User: The target is an inorganic diphosphatase from Bacilli, and the binder is a nanobody. Both are numbered sequentially along the chains shown.
Target sequence: MSRLINVTIDRPIGYKNEQGTVYPINYGHVKNIIAGDGEEQDAYVISNTVNGPIESFEGVLIAIVKRHDDNETKWIISAPGETYTTEELSDKVHFIEQYFDTSIYLVD
Starting nanobody, our first reference: QVQLQESGGGLVQAGGSLRLSCAASGRSISYYAMGWFRQAPGKEREFVAAITKIGGRTYDADSVKGRFAISRDNAKNTVYLQMNSLKPEDTAVYYCAALVMSSGLRYAPLYDYWGQGTQVTVSS

Predicted structure:
């Protein structure tokens, strides 16, 4: 049984930063979790139950985004019962991950 | 939302020092990783230095390593860039920026909020 994880959304769908990067998915951090680098655990929210900007999301960890030669990871959180391929997830996070040399690992 | 205002730029002789300040308002900088970038005329904006949100780890571009030091004072809501041993190639507009993410600190496209910039000119 996967534990429920609460994500606080920092960049909702449609957010555009001052450099022109547009967020097509909700992105934030996992409440009360410190990542291996001593910083907050960043997370993408990818779910068929989410159609637009949200302030928070409760779901399950479905994948980990890892960077080569980096002690940093990002989590991908979805609704329980949703499944994705690594290719599908890679496409959805490409808007940020295009700047990094990354691998995506599914969590079962 | 945070607003950022740089200060401390100016004209300095090669070998000299400057300290840039980035005063934040509207929100505490404790919510952000903070970075300094610079842009010389006709060049792309380039990474200079960054400091993480929680742990205070710092990152420097190779071109400024050992000469520049970023720091933050959350109580004063201010970020600093100490610049020593300045060279003519350091001449640029310097920008302070804030990042909500905990990683990717050297990548300008990821930064959420930006200051207006302060000019640093290093004469030979």
């Amino acid at each position: 049984m996967s534990r429920l994880i609460n994500v606080t959304i920092d960049r909702p769908i449609g957010y555009k930063n001052e450099q022109g990067t547009v967020y097509p998915i909700n992105y934030g951090h996992v409440k009360n979790i410190i990542a291996g680098d001593g910083e907050e655990q960043d997370a993408y929210v990818i779910s068929n139950t989410v159609n637009g900007p949200i302030e928070s999301f409760e779901g399950v960890l479905i994948a980990i985004v890892k960077r080569h030669d980096d002690n940093e990871t990002k989590w991908i959180i979805s609704a329980p019962g949703e499944t994705y391929t690594t290719e599908e997830l890679s496409d959805k996070v490409h808007f940020i991950e295009q700047y990094f040399d990354t691998s995506i690992y599914l969590v079962d | 939302q945070v607003q950022l205002q740089e200060s401390g730029g100016g004209l300095v002789q090669a070998g000299g020092s400057l300290r840039l300040s980035c005063a934040a308002s509207g929100r505490s900088i404790s919510y952000y990783a903070m970075g300094w970038f610079r842009q010389a005329p006709g060049k792309e904006r380039e990474f200079v230095a960054a400091i993480t949100k929680i742990g205070g780890r710092t990152y420097d571009a190779d071109s400024v390593k050992g000469r520049f030091a970023i720091s933050r004072d959350n109580a004063k809501n201010t970020v600093y860039l100490q610049m020593n041993s300045l060279k003519p190639e350091d001449t640029a507009v310097y920008y302070c920026a804030a990042l909500v993410m905990s990683s990717g600190l050297r990548y300008a496209p990821l930064y959420d909020y930006w200051g207006q910039g302060t000019q640093v000119t290093v004469s030979s």
Every structure here, and every gain, loss or lack of change, is a computational estimate and not a measurement. The first mutant has M to N at position 101, in CDR3. The starting design has no confident modelled pose, so I can't say what M101 touches. Does this edit weaken the interaction between the binder and the target?

Expert: No, the predicted interaction tightens, and by a large margin. The mutant becomes the reference. The model now settles on a pose in which N101 hydrogen-bonds to the target's R11, Y27 and D42 and packs against D42. A likely reason is polarity: asparagine's amide suits these polar and charged neighbors better than methionine's greasy chain.

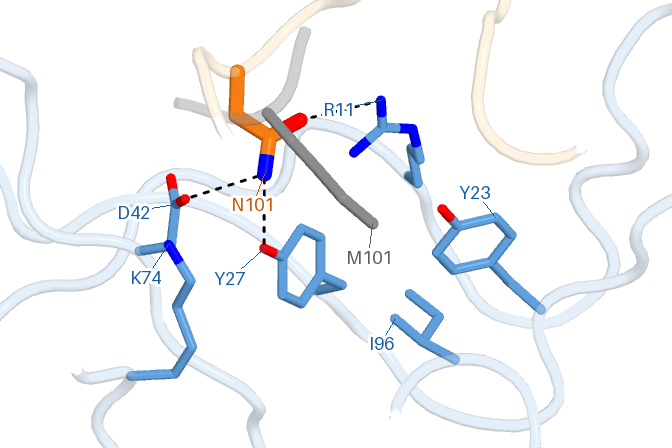
M to N at position 101, with the old side chain in gray, the new one in orange and target residues including R11, Y27 and D42 in blue. In every panel, a dashed line is a polar contact in that particular model; only those that persist from model to model count as bonds in the text.

User: The next mutant pairs G to Y at position 55, in CDR2, with Y to R at position 113, in CDR3. In the reference, G55 gives a backbone hydrogen bond to the target's E39, and Y113 makes only slight contact with Y15 and E18. Kindly let me know what you would expect the pair to do to the strength of binding, if anything.

Expert: Probably weaken it, according to the predictions, so the reference stays. Y55 keeps the backbone bond to E39 and adds packing on the target's G38, while R113 forms a salt bridge with E18. Those look like gains, so the contacts don't explain the loss, and this mutant alone can't say which edit is responsible.

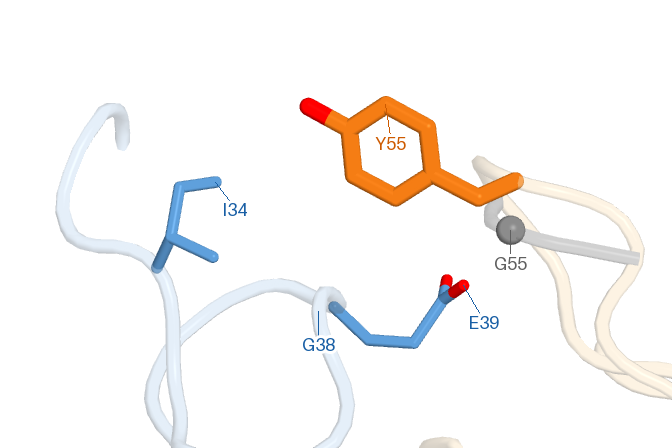
G to Y at position 55, near the target's I34, G38 and E39.

User: Then take G to Y at position 55 alone. G55 has that backbone hydrogen bond to E39 and no side chain to offer. True or false: relative to the reference, this edit would favor binding to the target.

Expert: False; it is predicted to disfavor binding, and the reference stands. Y55 again packs on G38 and keeps its backbone bond to E39, but elsewhere the backbone bond from the binder's Y111 to the target's N17 disappears. So the tyrosine is unfavorable by itself. Its bulk may be the problem, though that is only an inference. What Y113R contributed to the pair remains open.

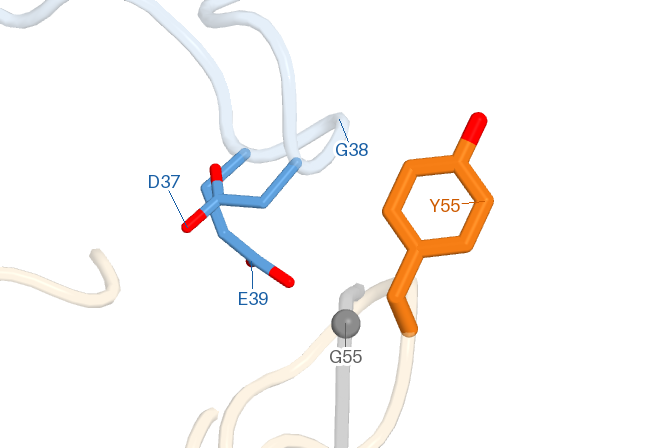
G to Y at position 55 by itself, with the target's D37, G38 and E39.

User: Two neighbors in CDR3 change next: S to H at position 103 and G to K at position 104. S103 hydrogen-bonds to the target's R67, E72 and K74, and G104 lightly touches R67, D70, E72 and F100. For my report I need a short answer: what is the expected effect of this pair on binding?

Expert: Expected to diminish binding, severely. The reference is unchanged. The model finds no confident pose for this mutant, so there are no new contacts to read. Both replacements are much larger than the residues they replace, and crowding is a plausible cause, but the pair doesn't show which one matters.

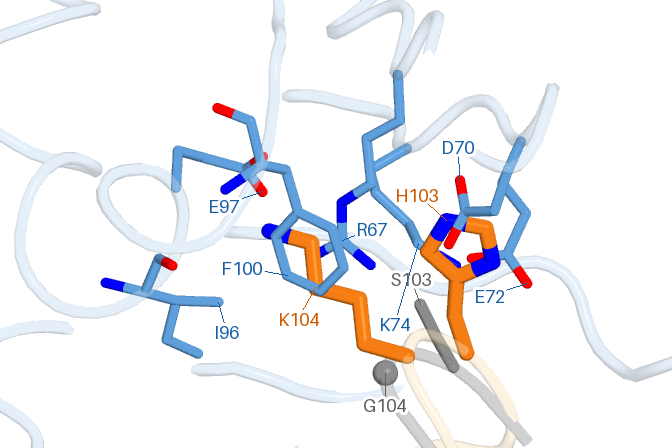
S to H at position 103 and G to K at position 104, laid onto the reference's pose beside the target's R67, E72, K74 and F100.

User: Back in CDR2, consider T to L at position 52. T52 hydrogen-bonds to the target's E39 and packs against it. Does this edit weaken the interaction between the binder and the target?

Expert: Yes, the predictions have it weakening the interaction greatly, to the point that no reliable pose remains. The reference holds. Leucine's side chain can't hydrogen-bond, so it would leave the charged E39 without the polar partner that threonine provides. That is the likeliest reading.

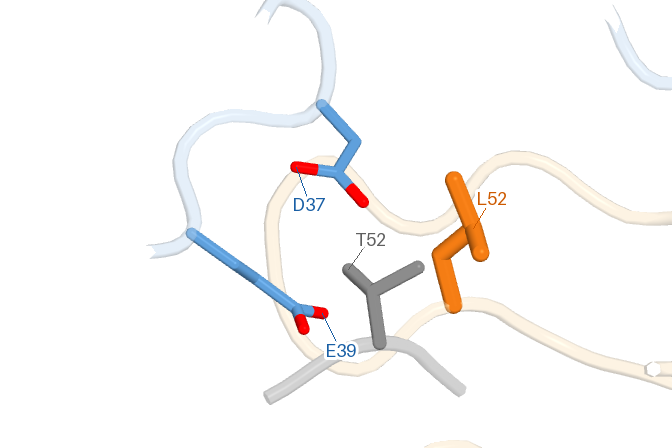
T to L at position 52, facing the target's D37 and E39.

User: Now D to Q at position 112, in CDR3. D112 forms a salt bridge with the target's R11, and it hydrogen-bonds to Y15 and packs on it. Kindly let me know what you would expect this edit to do to the strength of binding, if anything.

Expert: Probably weaken it, and the predicted drop is large, so the reference is kept. No trustworthy pose survives. Glutamine is polar but uncharged, so it can't form a salt bridge with R11. Losing that charge pairing is a reasonable explanation.

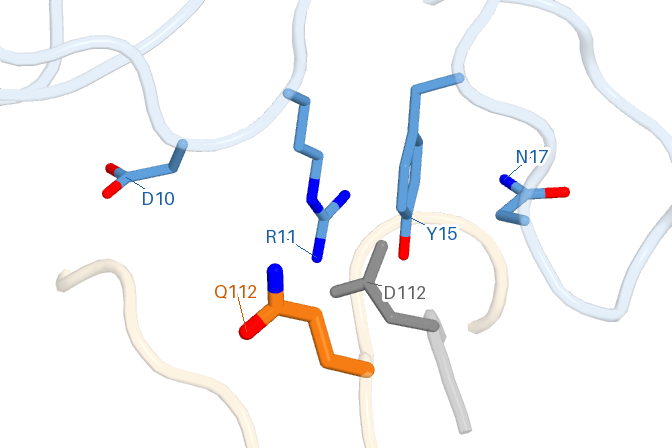
D to Q at position 112, near the target's D10, R11, Y15 and N17.

User: Further back in CDR3, the edit is L to S at position 110. L110 packs on the target's I96, Y99 and F100. True or false: relative to the reference, this edit would favor binding to the target.

Expert: False; it is predicted to disfavor binding strongly, and the reference stays put. The modelled complex is no longer defined with confidence. Serine is small and polar, so it probably can't replace leucine's hydrophobic contact with that greasy, aromatic patch.

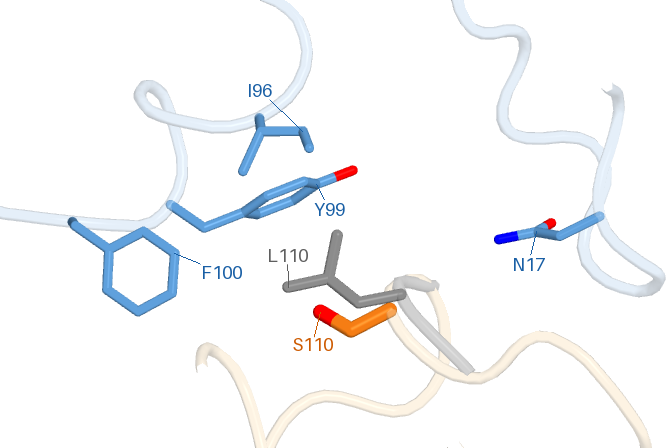
L to S at position 110, laid onto the reference's pose by the target's N17, I96, Y99 and F100.

User: Position 103 again, this time alone: S to K. S103 has its hydrogen bonds to the target's R67, E72 and K74. For my report, what is the expected effect of this edit on binding?

Expert: Expected to diminish binding by a wide margin, with no dependable pose. The reference remains. This shows that lysine at 103 is damaging without any change at 104. Its long chain may simply be too big where serine sits, and its positive charge would lie near R67 and K74.

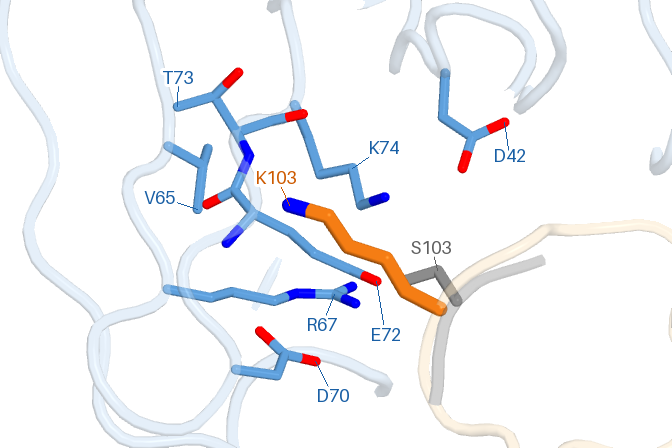
S to K at position 103, laid onto the reference's pose near the target's D42, R67, E72 and K74.

User: And L to R at position 110, where leucine packs on I96, Y99 and F100? Does this edit weaken the interaction between the binder and the target?

Expert: Yes, the computed interaction weakens drastically, and the reference is retained. Again the model can't place the binder confidently. Arginine is long enough to reach, but it is charged, so size alone doesn't satisfy this site. Together with the serine result, this suggests that hydrophobic character matters here.

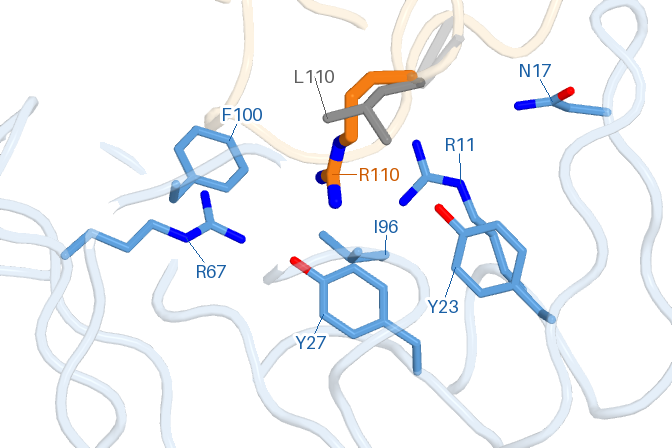
L to R at position 110, laid onto the reference's pose with the target's N17, Y27, I96 and F100.

User: Next door, P to D at position 109. P109 makes backbone hydrogen bonds to the target's N17 and T21 and packs on Y99. Kindly let me know what you would expect this edit to do to the strength of binding, if anything.

Expert: Probably nothing much: the prediction is about level with the reference, which is not replaced. D109 keeps the backbone bonds and the packing, and gains a hydrogen bond to Y99. Meanwhile the binder's D112 loses its packing on the target's Y15. The gain and the loss may roughly cancel.

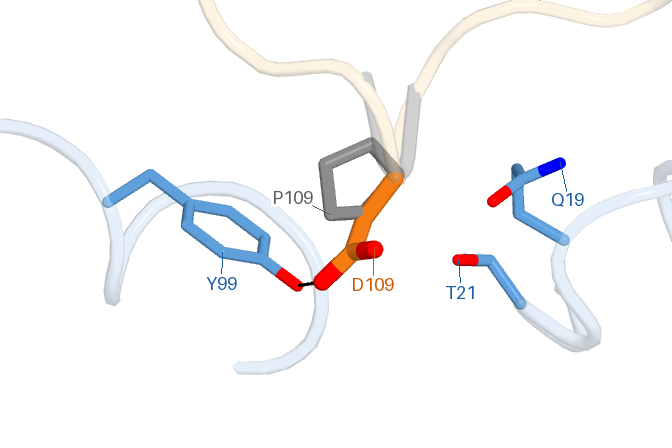
P to D at position 109, beside the target's Q19, T21 and Y99.

User: Another pair: T to H at position 52 and L to P at position 110. T52 hydrogen-bonds to E39 and packs on it, while L110 packs on I96, Y99 and F100. True or false: relative to the reference, this pair would favor binding to the target.

Expert: False; it is predicted to disfavor binding heavily, and the reference carries on. No confident pose is left. Histidine can hydrogen-bond and proline is nonpolar, so neither swap is an obvious chemical mismatch. The two sites were changed together, so the blame can't be divided.

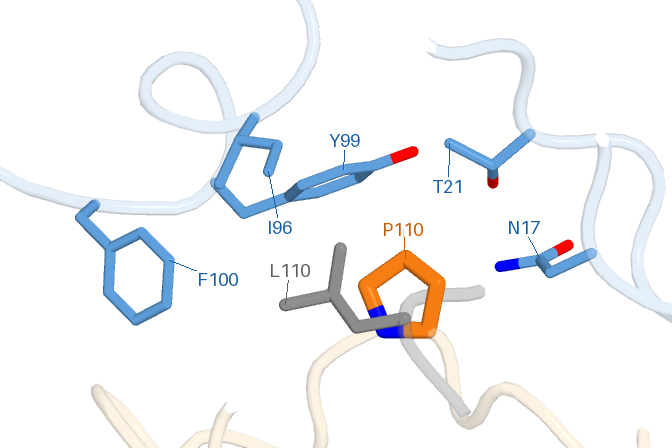
L to P at position 110, from the mutant that also carries T to H at position 52, laid onto the reference's pose near the target's I96, Y99 and F100.

User: Position 113 returns alone, as Y to S. Y113 touches the target's Y15 and E18 only lightly. For my report, what is the expected effect of this edit on binding?

Expert: Expected to diminish binding, so the reference stays. S113 keeps a slight touch on E18 and loses the one on Y15. Such a small change in contact hardly accounts for the result, though the loss of an aromatic ring beside Y15 may contribute.

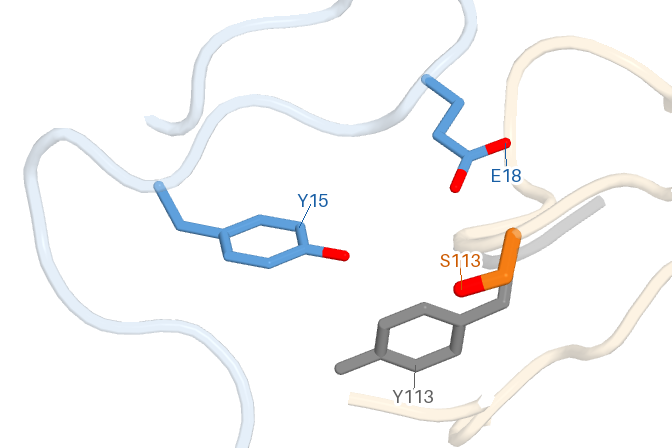
Y to S at position 113, with the target's Y15 and E18.

User: Now Y to V at position 107, in CDR3. Y107 packs on the target's Y99 and F100. Does this edit weaken the interaction between the binder and the target?

Expert: No, the interaction is predicted to tighten, and this mutant becomes the reference, carrying V107 along with N101. V107 packs on the same two aromatic residues, so the contacts don't explain the gain. They do show that a smaller hydrophobic side chain is enough here.

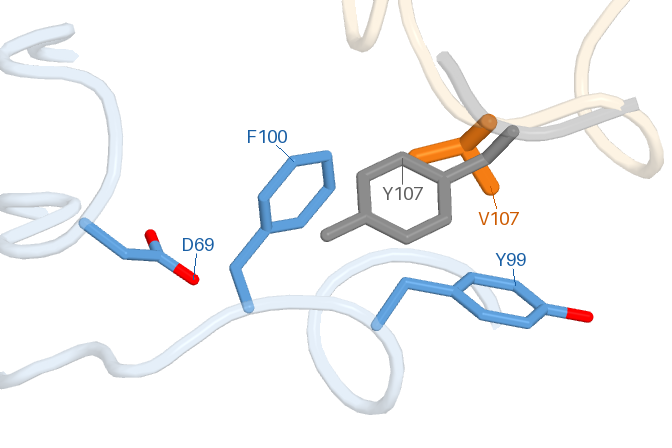
Y to V at position 107, near the target's D69, Y99 and F100.

User: From that new reference, G to S at position 55. G55 offers its backbone hydrogen bond to E39. Kindly let me know what you would expect this edit to do to the strength of binding, if anything.

Expert: Probably strengthen it, by the predictions, and S55 joins the reference. The backbone bond to E39 remains, and the serine side chain adds a hydrogen bond to the same residue. A small polar group seems to suit this spot, where the bulky tyrosine did not.

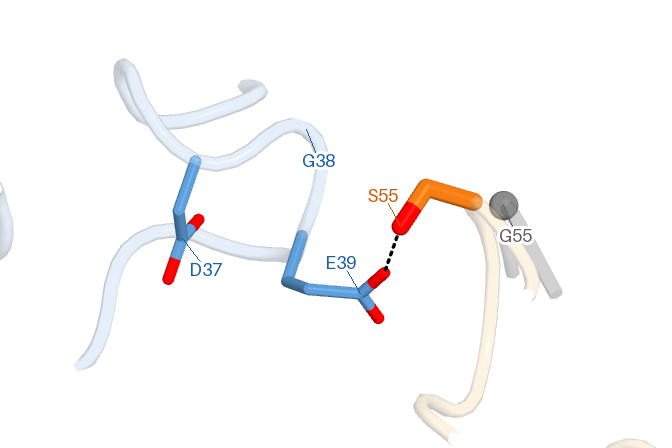
G to S at position 55, with the target's D37, G38 and E39.

User: Next, V to I at position 100 together with G to M at position 104, both in CDR3. V100 packs on the target's D10, and G104 barely meets R67 and F100. True or false: relative to the reference, this pair would favor binding to the target.

Expert: True, as predicted, and both edits enter the reference. I100 packs on R11 as well as D10, and M104 packs on Y27, K74, I96 and F100. The binder's S103 also shifts: it gives up its hydrogen bonds to E72 and K74, bonds to D42 instead, and now meets R67 through its backbone. The added hydrophobic contact probably helps, but the two edits aren't separated.

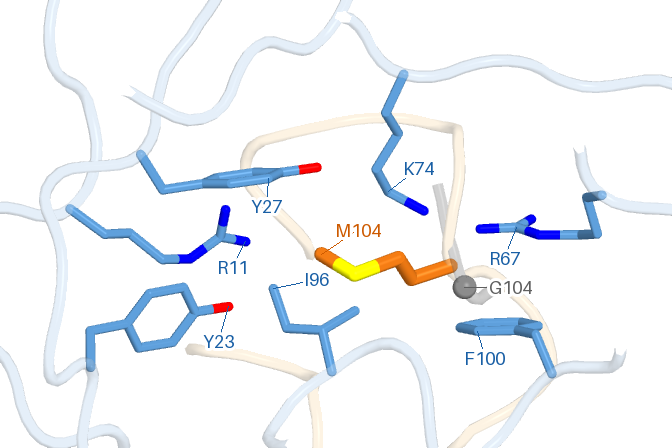
G to M at position 104, from the mutant that also carries V to I at position 100, among the target's Y27, K74, I96 and F100.

User: Then I to F at position 100 with A to L at position 108, also in CDR3. I100 packs on D10 and R11, and A108 only grazes the target's Q19. For my report, what is the expected effect of this pair on binding?

Expert: Expected to diminish binding, so the reference is unchanged. F100 packs on the same two residues and L108 now packs on Q19. The binder's D112 and W114 gain packing on Y15 and E18, while M104 loses its packing on K74. More contact overall doesn't bring a better prediction, and the contacts don't settle why or which edit is at fault.

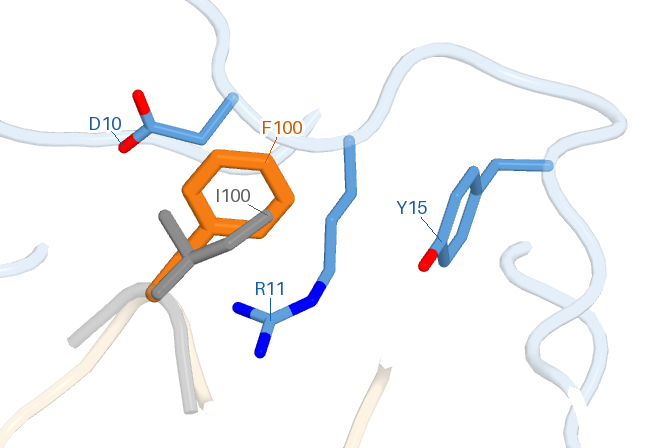
I to F at position 100, from the mutant that also carries A to L at position 108, near the target's D10, R11 and Y15.

User: Which design stands at the end, and what does this target want from a binder?

Expert: The best is the reference with five edits: G55S, V100I, M101N, G104M and Y107V. It is predicted to be far better than the starting design, with a confident modelled interface.
Final sequence: QVQLQESGGGLVQAGGSLRLSCAASGRSISYYAMGWFRQAPGKEREFVAAITKISGRTYDADSVKGRFAISRDNAKNTVYLQMNSLKPEDTAVYYCAALINSSMLRVAPLYDYWGQGTQVTVSS

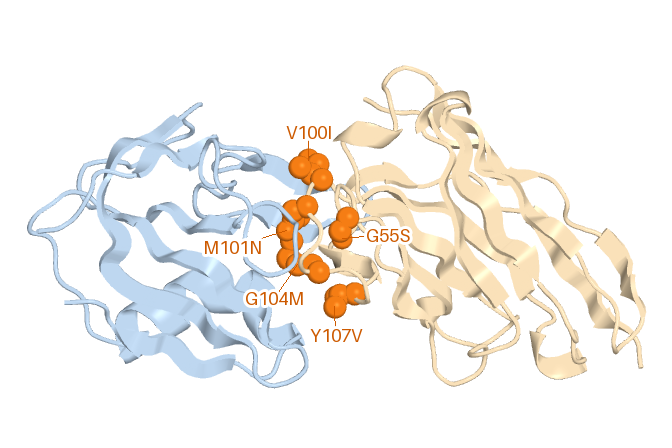
The whole final complex, with the target in pale blue, the binder in pale orange and the side chains that differ from the start as orange spheres.

The predictions favor a binder that reads this surface in three parts. Around the target's E39, CDR2 should offer small polar side chains: threonine at 52 and serine at 55, with leucine avoided at 52 and tyrosine at 55. K53 adds a salt bridge to E40.

Around R11 and D42, CDR3 needs polar and charged partners: asparagine at 101 and an aspartate at 112, whose charge glutamine can't replace. Serine at 103 is best left small, since lysine alone is predicted to be ruinous there.

Against I96, Y99 and F100, the binder wants hydrophobic side chains. Leucine at 110 should not become serine or arginine, and valine serves well at 107. Methionine at 104 looks favorable, though it was tested only alongside isoleucine at 100. Position 109 tolerates proline or aspartate, and tyrosine at 113 is worth keeping despite its light contact. Finally, added bulk or extra contacts are not a gain in themselves: tyrosine at 55 made new contacts and was still predicted to bind less well.